Designing a nanobody against a Bacillus sigma factor

The target is a sigma factor from Bacillus, or possibly one domain of it. Its binding site is mostly helical, mixing hydrophobic side chains with acidic and other polar ones, and includes a short stretch of loop.

Target sequence: MLSLVMKILKKTKIEDIVYNIQNNGGDKDAFIVQYQPFIRKSISSVCRRYITEQDDEYSIGLFAFNEAIEQYSYKKGKSFLAFADLLIKRDVIDYIRKESKHNLVFLKE

Starting nanobody: DVQLQASGGGSVQAGGSLRLSCVASQNISDNQVYGWYRQVPGSQRERVALIIARITEYAGSVEGRFTISRDNAKNSIYLQMNNLKPEDSAVYYCRAYRGRFYWGQGTQVTVSS

Co-folded model of the target and the binder:
Amino acid sequence: MLSLVMKILKKTKIEDIVYNIQNNGGDKDAFIVQYQPFIRKSISSVCRRYITEQDDEYSIGLFAFNEAIEQYSYKKGKSFLAFADLLIKRDVIDYIRKESKHNLVFLKE
Amino acid sequence: DVQLQASGGGSVQAGGSLRLSCVASQNISDNQVYGWYRQVPGSQRERVALIIARITEYAGSVEGRFTISRDNAKNSIYLQMNNLKPEDSAVYYCRAYRGRFYWGQGTQVTVSS
């Protein structure tokens, strides 16, 4: 009985959940906890390695996902997860590029 | 751009408590990632605790004993350390992420048997 109710509730669109977080006092913390596997997967696809909470990229991914919740516009037609994935990957790639630039500067010295 | 100043370290006997403070030079907010890290000489820094909004995560070695918190009105992040053990002795650092990583200066924690 409870399992059937949970299955019916799984049809709730993620974009409606994000809208409620933005506008109607929805629980952002519970939402982020639920999607931590997604966040780690997005980071790992760029880094091509397992990501733990000790990695800088994990902090970057959490920040980017939180920004995606705050910035998401349901009027643009893009799914929330596609938008969040884009922001996470962008920020992780930018971090990697900054690290490579620092290493090149030191090598020329 | 964010300057972080950690304080509250000191010497304590095993089983004791300490509270570390980290004051930020700019207003802090729920959407920034803050953490406490520690380092013993010859080892890499390890993350002890992390906070974003009300979400907290802890290293397994400190879970149940340490609590990270944030007070936006005081621009401060705290680490309450209870039931301290000698293996908790380290230099403790706070760190912020908001598009870049910003490190605080360290504060020494020494736990004697």

All structures and binding effects here are computed predictions, not experimental measurements. Residues are numbered sequentially along each chain, not by an antibody scheme. Every change is in the nanobody, whose binding loops are CDR1, CDR2 and CDR3. Each variant is made from, and compared with, the best design so far.

What happens when Tyr97 in CDR3 changes to Lys? The variant is predicted to bind worse. Tyr97 rests against the target's Ile60 and Phe63, a hydrophobic patch that probably suits a ring better than a charge. The variant has no reliable pose, so its contacts are unknown.

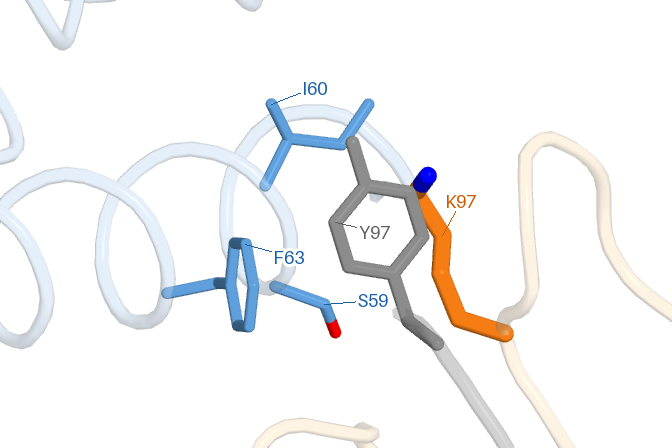
Tyr97 to Lys near target Ser59, Ile60 and Phe63, with the old side chain gray, the new one orange and target residues blue. Dashes in these pictures mark polar contacts in a single prediction; the discussion ignores those that don't recur across predictions.

How does Val33 to Ala in CDR1 fare? Predicted binding is weaker. Valine sits against the target's Ser59 and Phe63, and alanine's lone methyl may leave that space underfilled, although the variant cannot be placed with confidence.

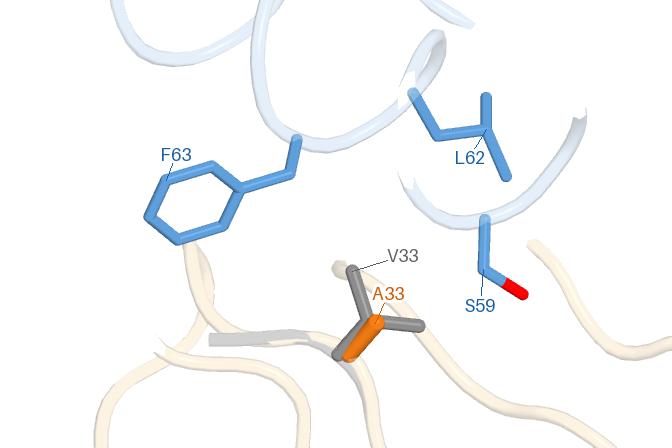
Val33 to Ala beside target Ser59, Leu62 and Phe63.

What does Arg54 to Tyr do in CDR2? The predicted effect is negative. Arginine lies against the target's Asp29 and forms a salt bridge with it, which neutral tyrosine cannot do. That may matter in this version of the loop, but the new pose is uncertain.

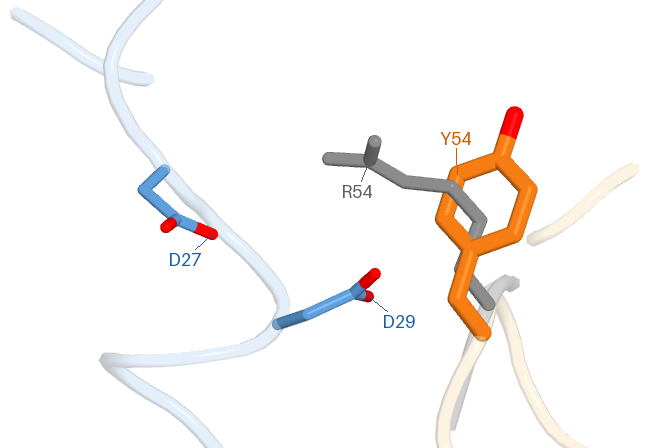
Arg54 to Tyr with target Asp27 and Asp29.

What about Arg95 to Leu in CDR3? This variant is predicted to bind far worse. Arg95 makes a salt bridge with the target's Asp56 and a hydrogen bond to its Ser59. No dependable pose emerges, but leucine can supply neither bond, which likely explains the drop.

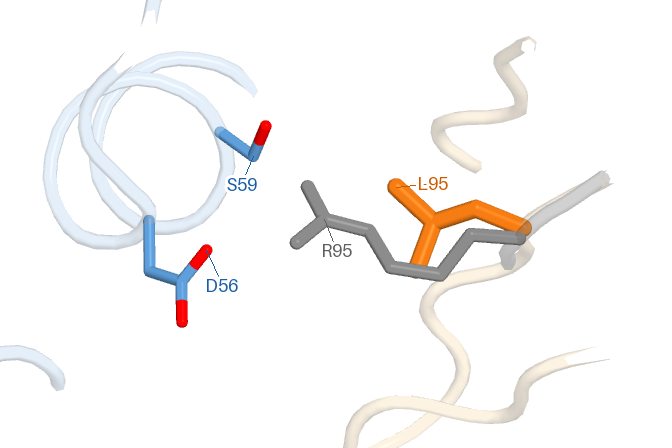
Arg95 to Leu, laid onto the earlier design's pose, with target Asp56 and Ser59.

What follows from Phe101 to Asn, also in CDR3? Predicted binding is much weaker. The ring touches the target's Asp56, Ser59, Ile60 and Tyr95. Small, polar asparagine probably cannot cover that broad surface, though where the variant sits is unclear.

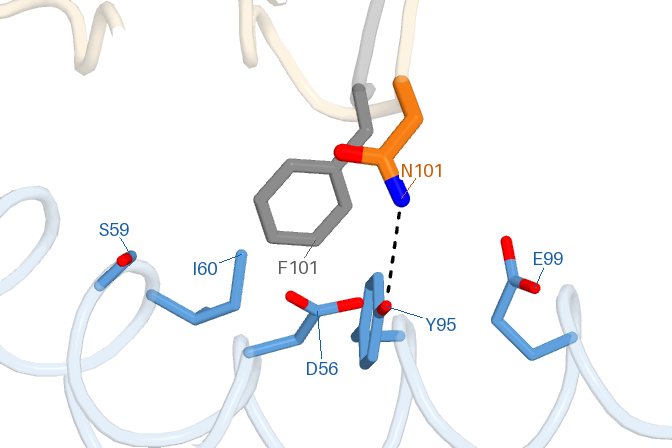
Phe101 to Asn among target Asp56, Ser59, Ile60, Tyr95 and Glu99.

How do Ile52 to Val and Glu57 to His in CDR2 combine with Arg95 to Thr? The predicted effect is negative. Ile52 packs against the target's Leu62 and Asn66, while Glu57 hydrogen-bonds to the target's Gln36 and Tyr58. These contacts and those of Arg95 are all at risk, but with three changes and no settled pose, none can be singled out.

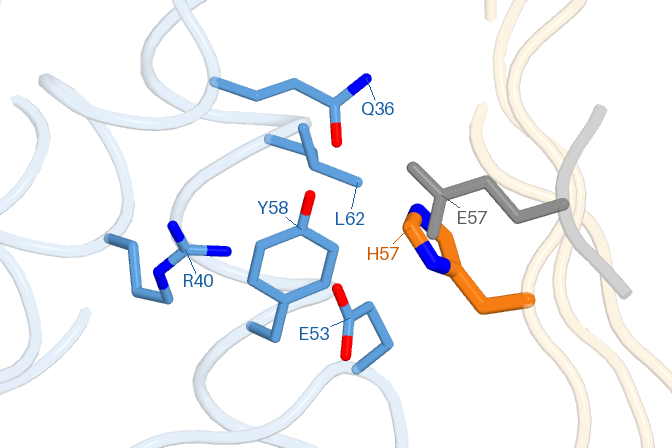
Glu57 to His with target Gln36, Arg40, Glu53, Tyr58 and Leu62.

What if Asn31 to Arg in CDR1 and Ile55 to Thr in CDR2 accompany Arg95 to Leu? Predicted binding is far weaker, and the pose is unresolved. Beforehand, Asn31 hydrogen-bonds to the target's Glu67 and Glu70, and Ile55 lies against the target's Asp29, Ile32 and Val33. Arg95 to Leu already causes a large drop alone, so little is learned about the other two.

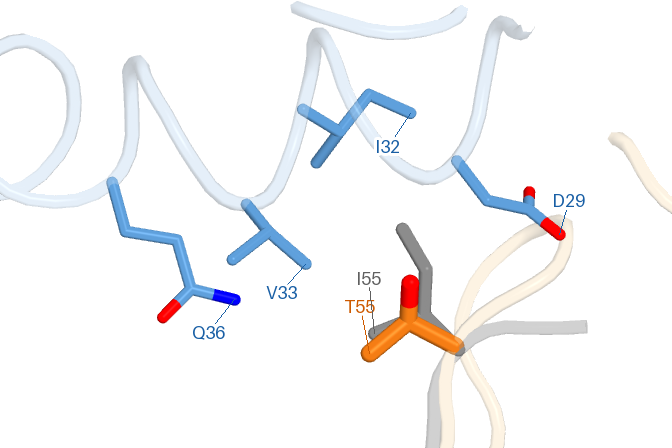
Ile55 to Thr, laid onto the earlier design's pose, with target Asp29, Ile32, Val33 and Gln36.

What does Ile52 to Tyr do by itself? Predicted binding is about the same. Tyrosine keeps the packing on the target's Leu62 and Asn66, reaches its Ile32, and hydrogen-bonds to Asn66 and the Leu62 backbone. However, the nanobody's Val33 and Ile55 lose touch with target Phe63 and Asp29, respectively, perhaps cancelling the gains. The starting design remains the best so far.

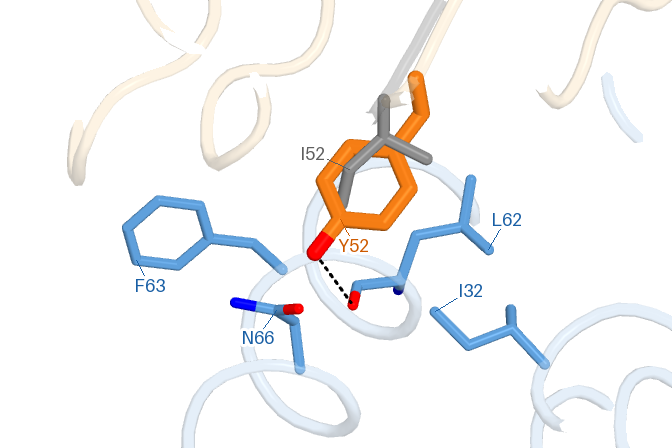
Ile52 to Tyr with target Ile32, Leu62, Phe63 and Asn66.

How does Ala53 to Gly in CDR2 turn out? The variant is predicted to bind far better and becomes the best design so far. Both residues only graze the target's Asp29, so contacts do not explain the gain. The loop may prefer a backbone shape that alanine adopts poorly.

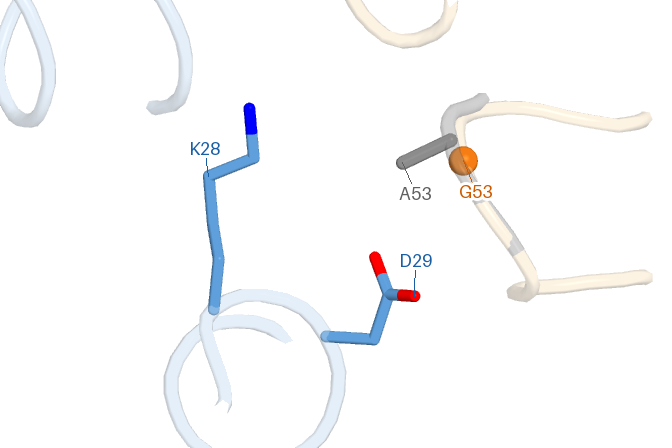
Ala53 to Gly near target Lys28 and Asp29.

What happens with Gly53 to Asn at the same spot? The predicted effect is strongly positive, and Asn53 is carried forward. Where glycine hardly touches, asparagine packs against the target's Asp29 and hydrogen-bonds to both Asp29 and Asn66. Its amide suits these polar partners, and like glycine it tolerates unusual backbone angles. The nanobody's Arg54 loses salt bridges to target Asp27 and Asp29, so these appear dispensable here.

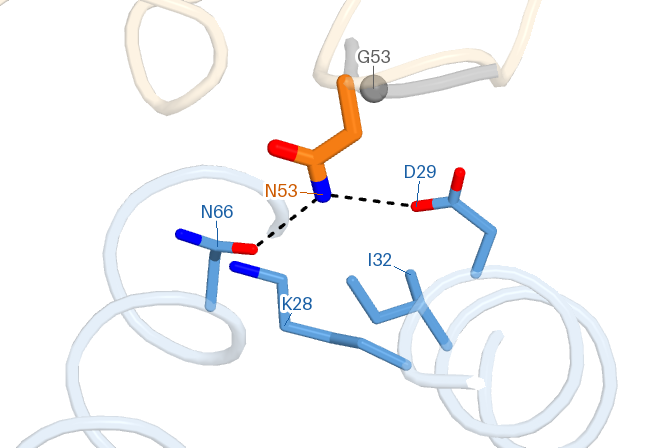
Gly53 to Asn with target Lys28, Asp29, Ile32 and Asn66.

What comes of changing the nanobody's Tyr58 to Phe in CDR2? Predicted binding is essentially unchanged, and tyrosine stays. Neither ring makes lasting contact with the target. Elsewhere, Arg95 loses its hydrogen bond to target Ser59 at no evident cost.

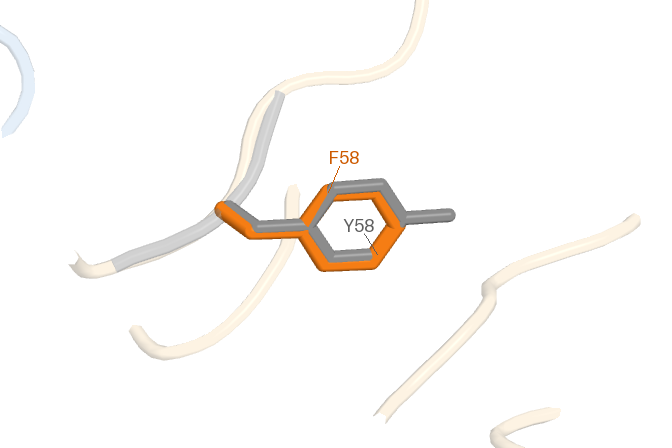
Tyr58 to Phe in the nanobody, with no target residue close enough to draw.

How does the nanobody respond to Val33 to Met? It is predicted to bind much worse. Methionine still touches the target's Ser59 and Phe63, but the nanobody's Leu50 loses its packing on target Tyr58 and Leu62, and Asn31 its bond to target Glu67. Although Ile52 gains contact with target Phe63, the longer side chain may unsettle the surrounding fit.

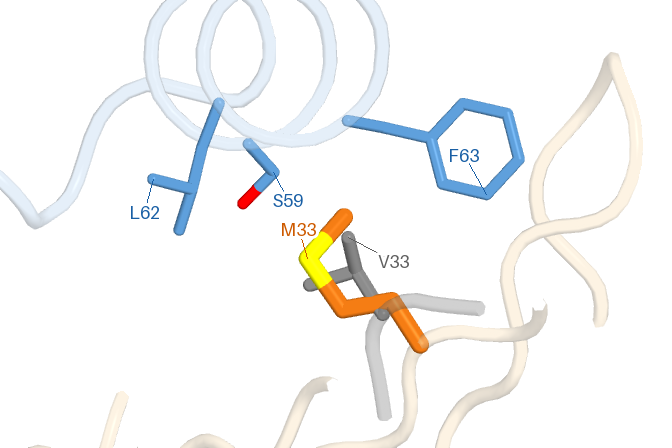
Val33 to Met beside target Ser59, Leu62 and Phe63.

And Val33 to Ser? Predicted binding is far weaker. Serine hydrogen-bonds to the target's Ser59 but gives up valine's packing there and on Phe63. Leu50 leaves target Leu62, and the framework residue Arg47 loses contacts with target Glu53 and Gln54. One polar bond seems a poor exchange for a snug hydrophobic fit.

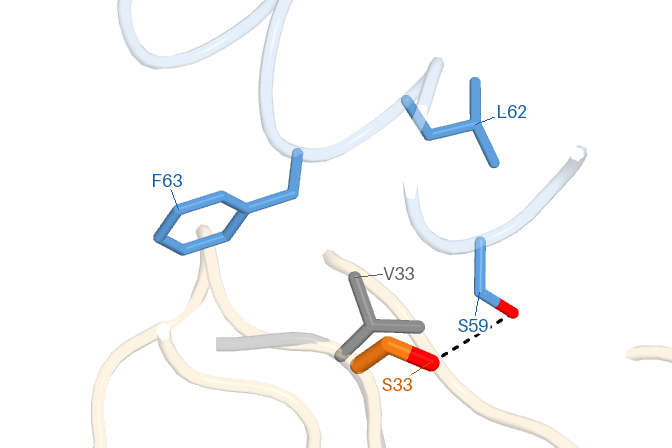
Val33 to Ser beside target Ser59, Leu62 and Phe63.

Where does Ile52 to Phe lead? The predicted effect is negative. Phenylalanine packs on the target's Leu62 and Asn66 as isoleucine does, but cannot form the hydrogen bonds that tyrosine made. Among other shifts, Asn53 loses its bond to target Asn66 and the nanobody's Val33 leaves target Phe63, while Arg54 regains its salt bridge to target Asp29. The ring may disturb its neighbors without enough compensation.

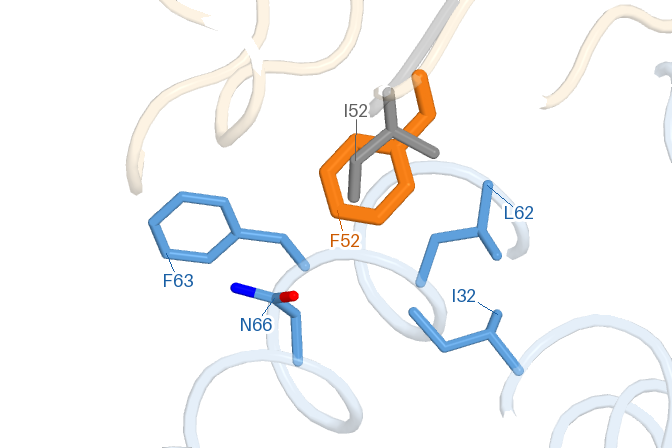
Ile52 to Phe with target Ile32, Leu62, Phe63 and Asn66.

What do Gln32 to His and Val33 to Ile in CDR1 do together with Ile55 to Leu? This variant is predicted to bind better, and all three changes are kept. His32, like glutamine, only brushes the target's Phe63. Ile33 packs on target Leu62 and Phe63 instead of Ser59 and Phe63, a more hydrophobic pairing. Leu55 retains isoleucine's packing and adds a backbone hydrogen bond to target Asp29.

Nearby, Asn31 trades its bond to target Glu67 for bonds to Lys28 and Asn66, Asn53 also bonds to target Lys28, and Leu50 leaves target Tyr58. No single change can take the credit.

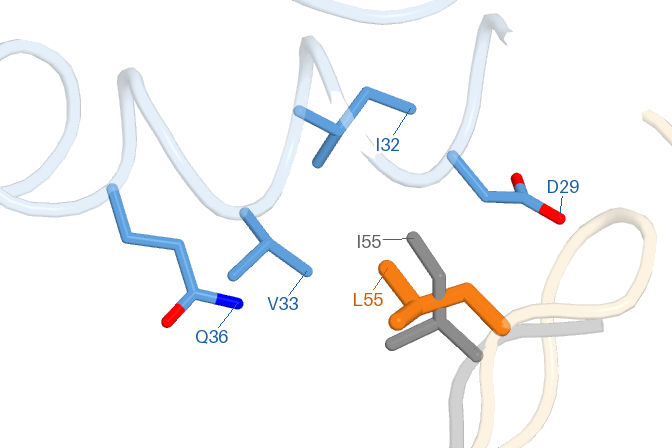
Ile55 to Leu with target Asp29, Ile32, Val33 and Gln36.

What is the effect of Leu55 to Arg? Predicted binding is weaker. Arginine still touches the target's Asp29 but loses the backbone bond to it and the packing on target Ile32 and Val33. Glu57 also loses its bond to target Gln36. Despite the nearby acid, this spot seems to favor a hydrophobic side chain.

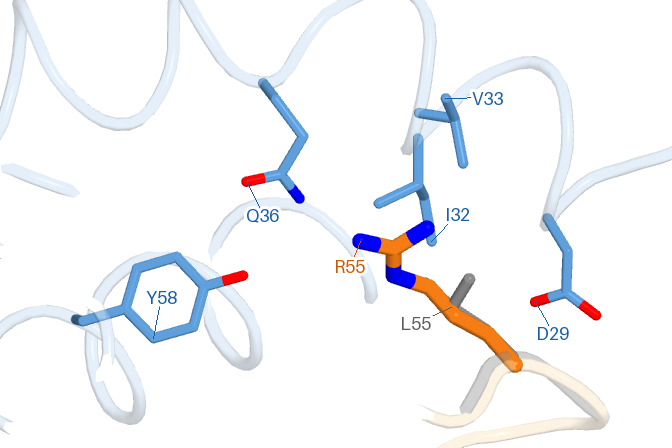
Leu55 to Arg with target Asp29, Ile32, Val33, Gln36 and Tyr58.

How do Leu55 to Phe, Arg95 to Lys and Tyr97 to Val fare together? The predicted effect is strongly negative. Phenylalanine may crowd the target's Ile32 and Val33, lysine may not reproduce arginine's bonds around target Asp56, and valine offers less surface to target Ile60 and Phe63. Without a trustworthy pose or separate tests, these remain guesses.

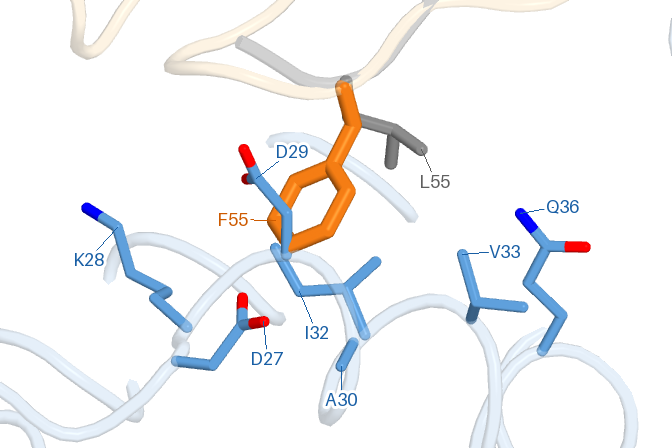
Leu55 to Phe, laid onto the earlier design's pose, with target Asp29, Ile32, Val33 and their neighbors.

What does Ile33 to Leu do? Predicted binding holds about level, so isoleucine stays. Leucine keeps contact with the target's Leu62 and exchanges Phe63 for Ser59, while Asn31 gains packing on target Glu70. The two similarly sized hydrophobic side chains seem to fit comparably.

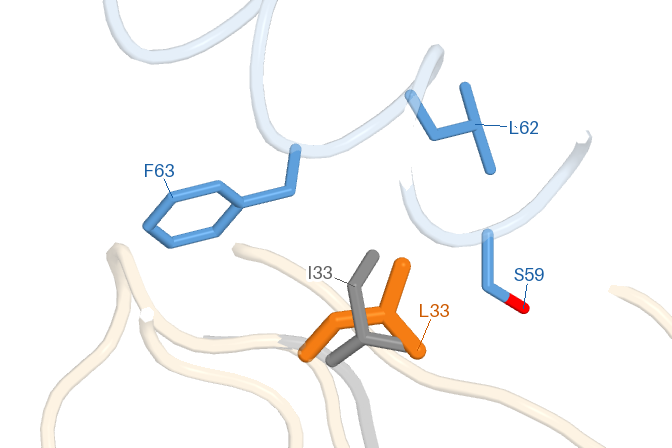
Ile33 to Leu beside target Ser59, Leu62 and Phe63.

The best design overall carries Gln32 to His, Val33 to Ile, Ala53 to Asn and Ile55 to Leu. It is predicted to bind far better than the start, with a confidently modelled interface.

Final nanobody: DVQLQASGGGSVQAGGSLRLSCVASQNISDNHIYGWYRQVPGSQRERVALIINRLTEYAGSVEGRFTISRDNAKNSIYLQMNNLKPEDSAVYYCRAYRGRFYWGQGTQVTVSS

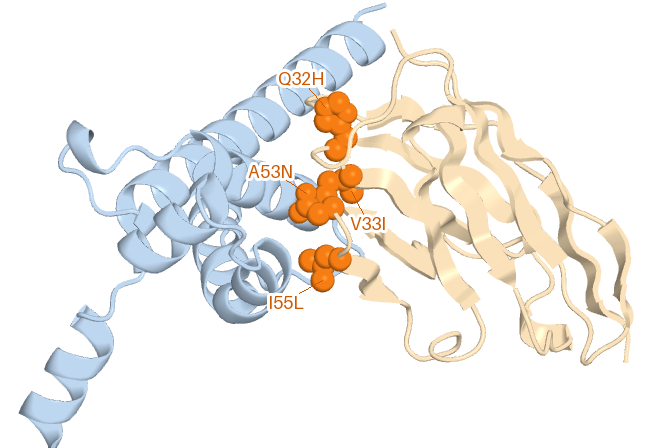
The final complex, with the target pale blue, the nanobody pale orange and side chains that differ from the start as orange spheres.

For this target, the predictions favor hydrophobic packing bordered by well-placed polar groups. In CDR3, they favor Arg95 facing target Asp56, and aromatic rings at 97 and 101 covering the area around target Ile60. Nanobody position 33 suits a medium, branched hydrophobic residue such as Ile or Leu near target Leu62 and Phe63, and position 55 suits Leu against target Ile32 and Val33. At 53, Asn is preferred, bonding to target Lys28, Asp29 and Asn66. Ile52 packs on target Leu62, and Asn31, Arg47, Leu50 and Glu57 add contacts whose individual importance is untested.

The predictions argue against Leu at 95, Lys at 97, Asn at 101, Arg at 55, Tyr at 54, Phe at 52, and Ala, Ser or Met at 33. They also suggest that a new hydrogen bond is of little help when neighboring residues lose their packing.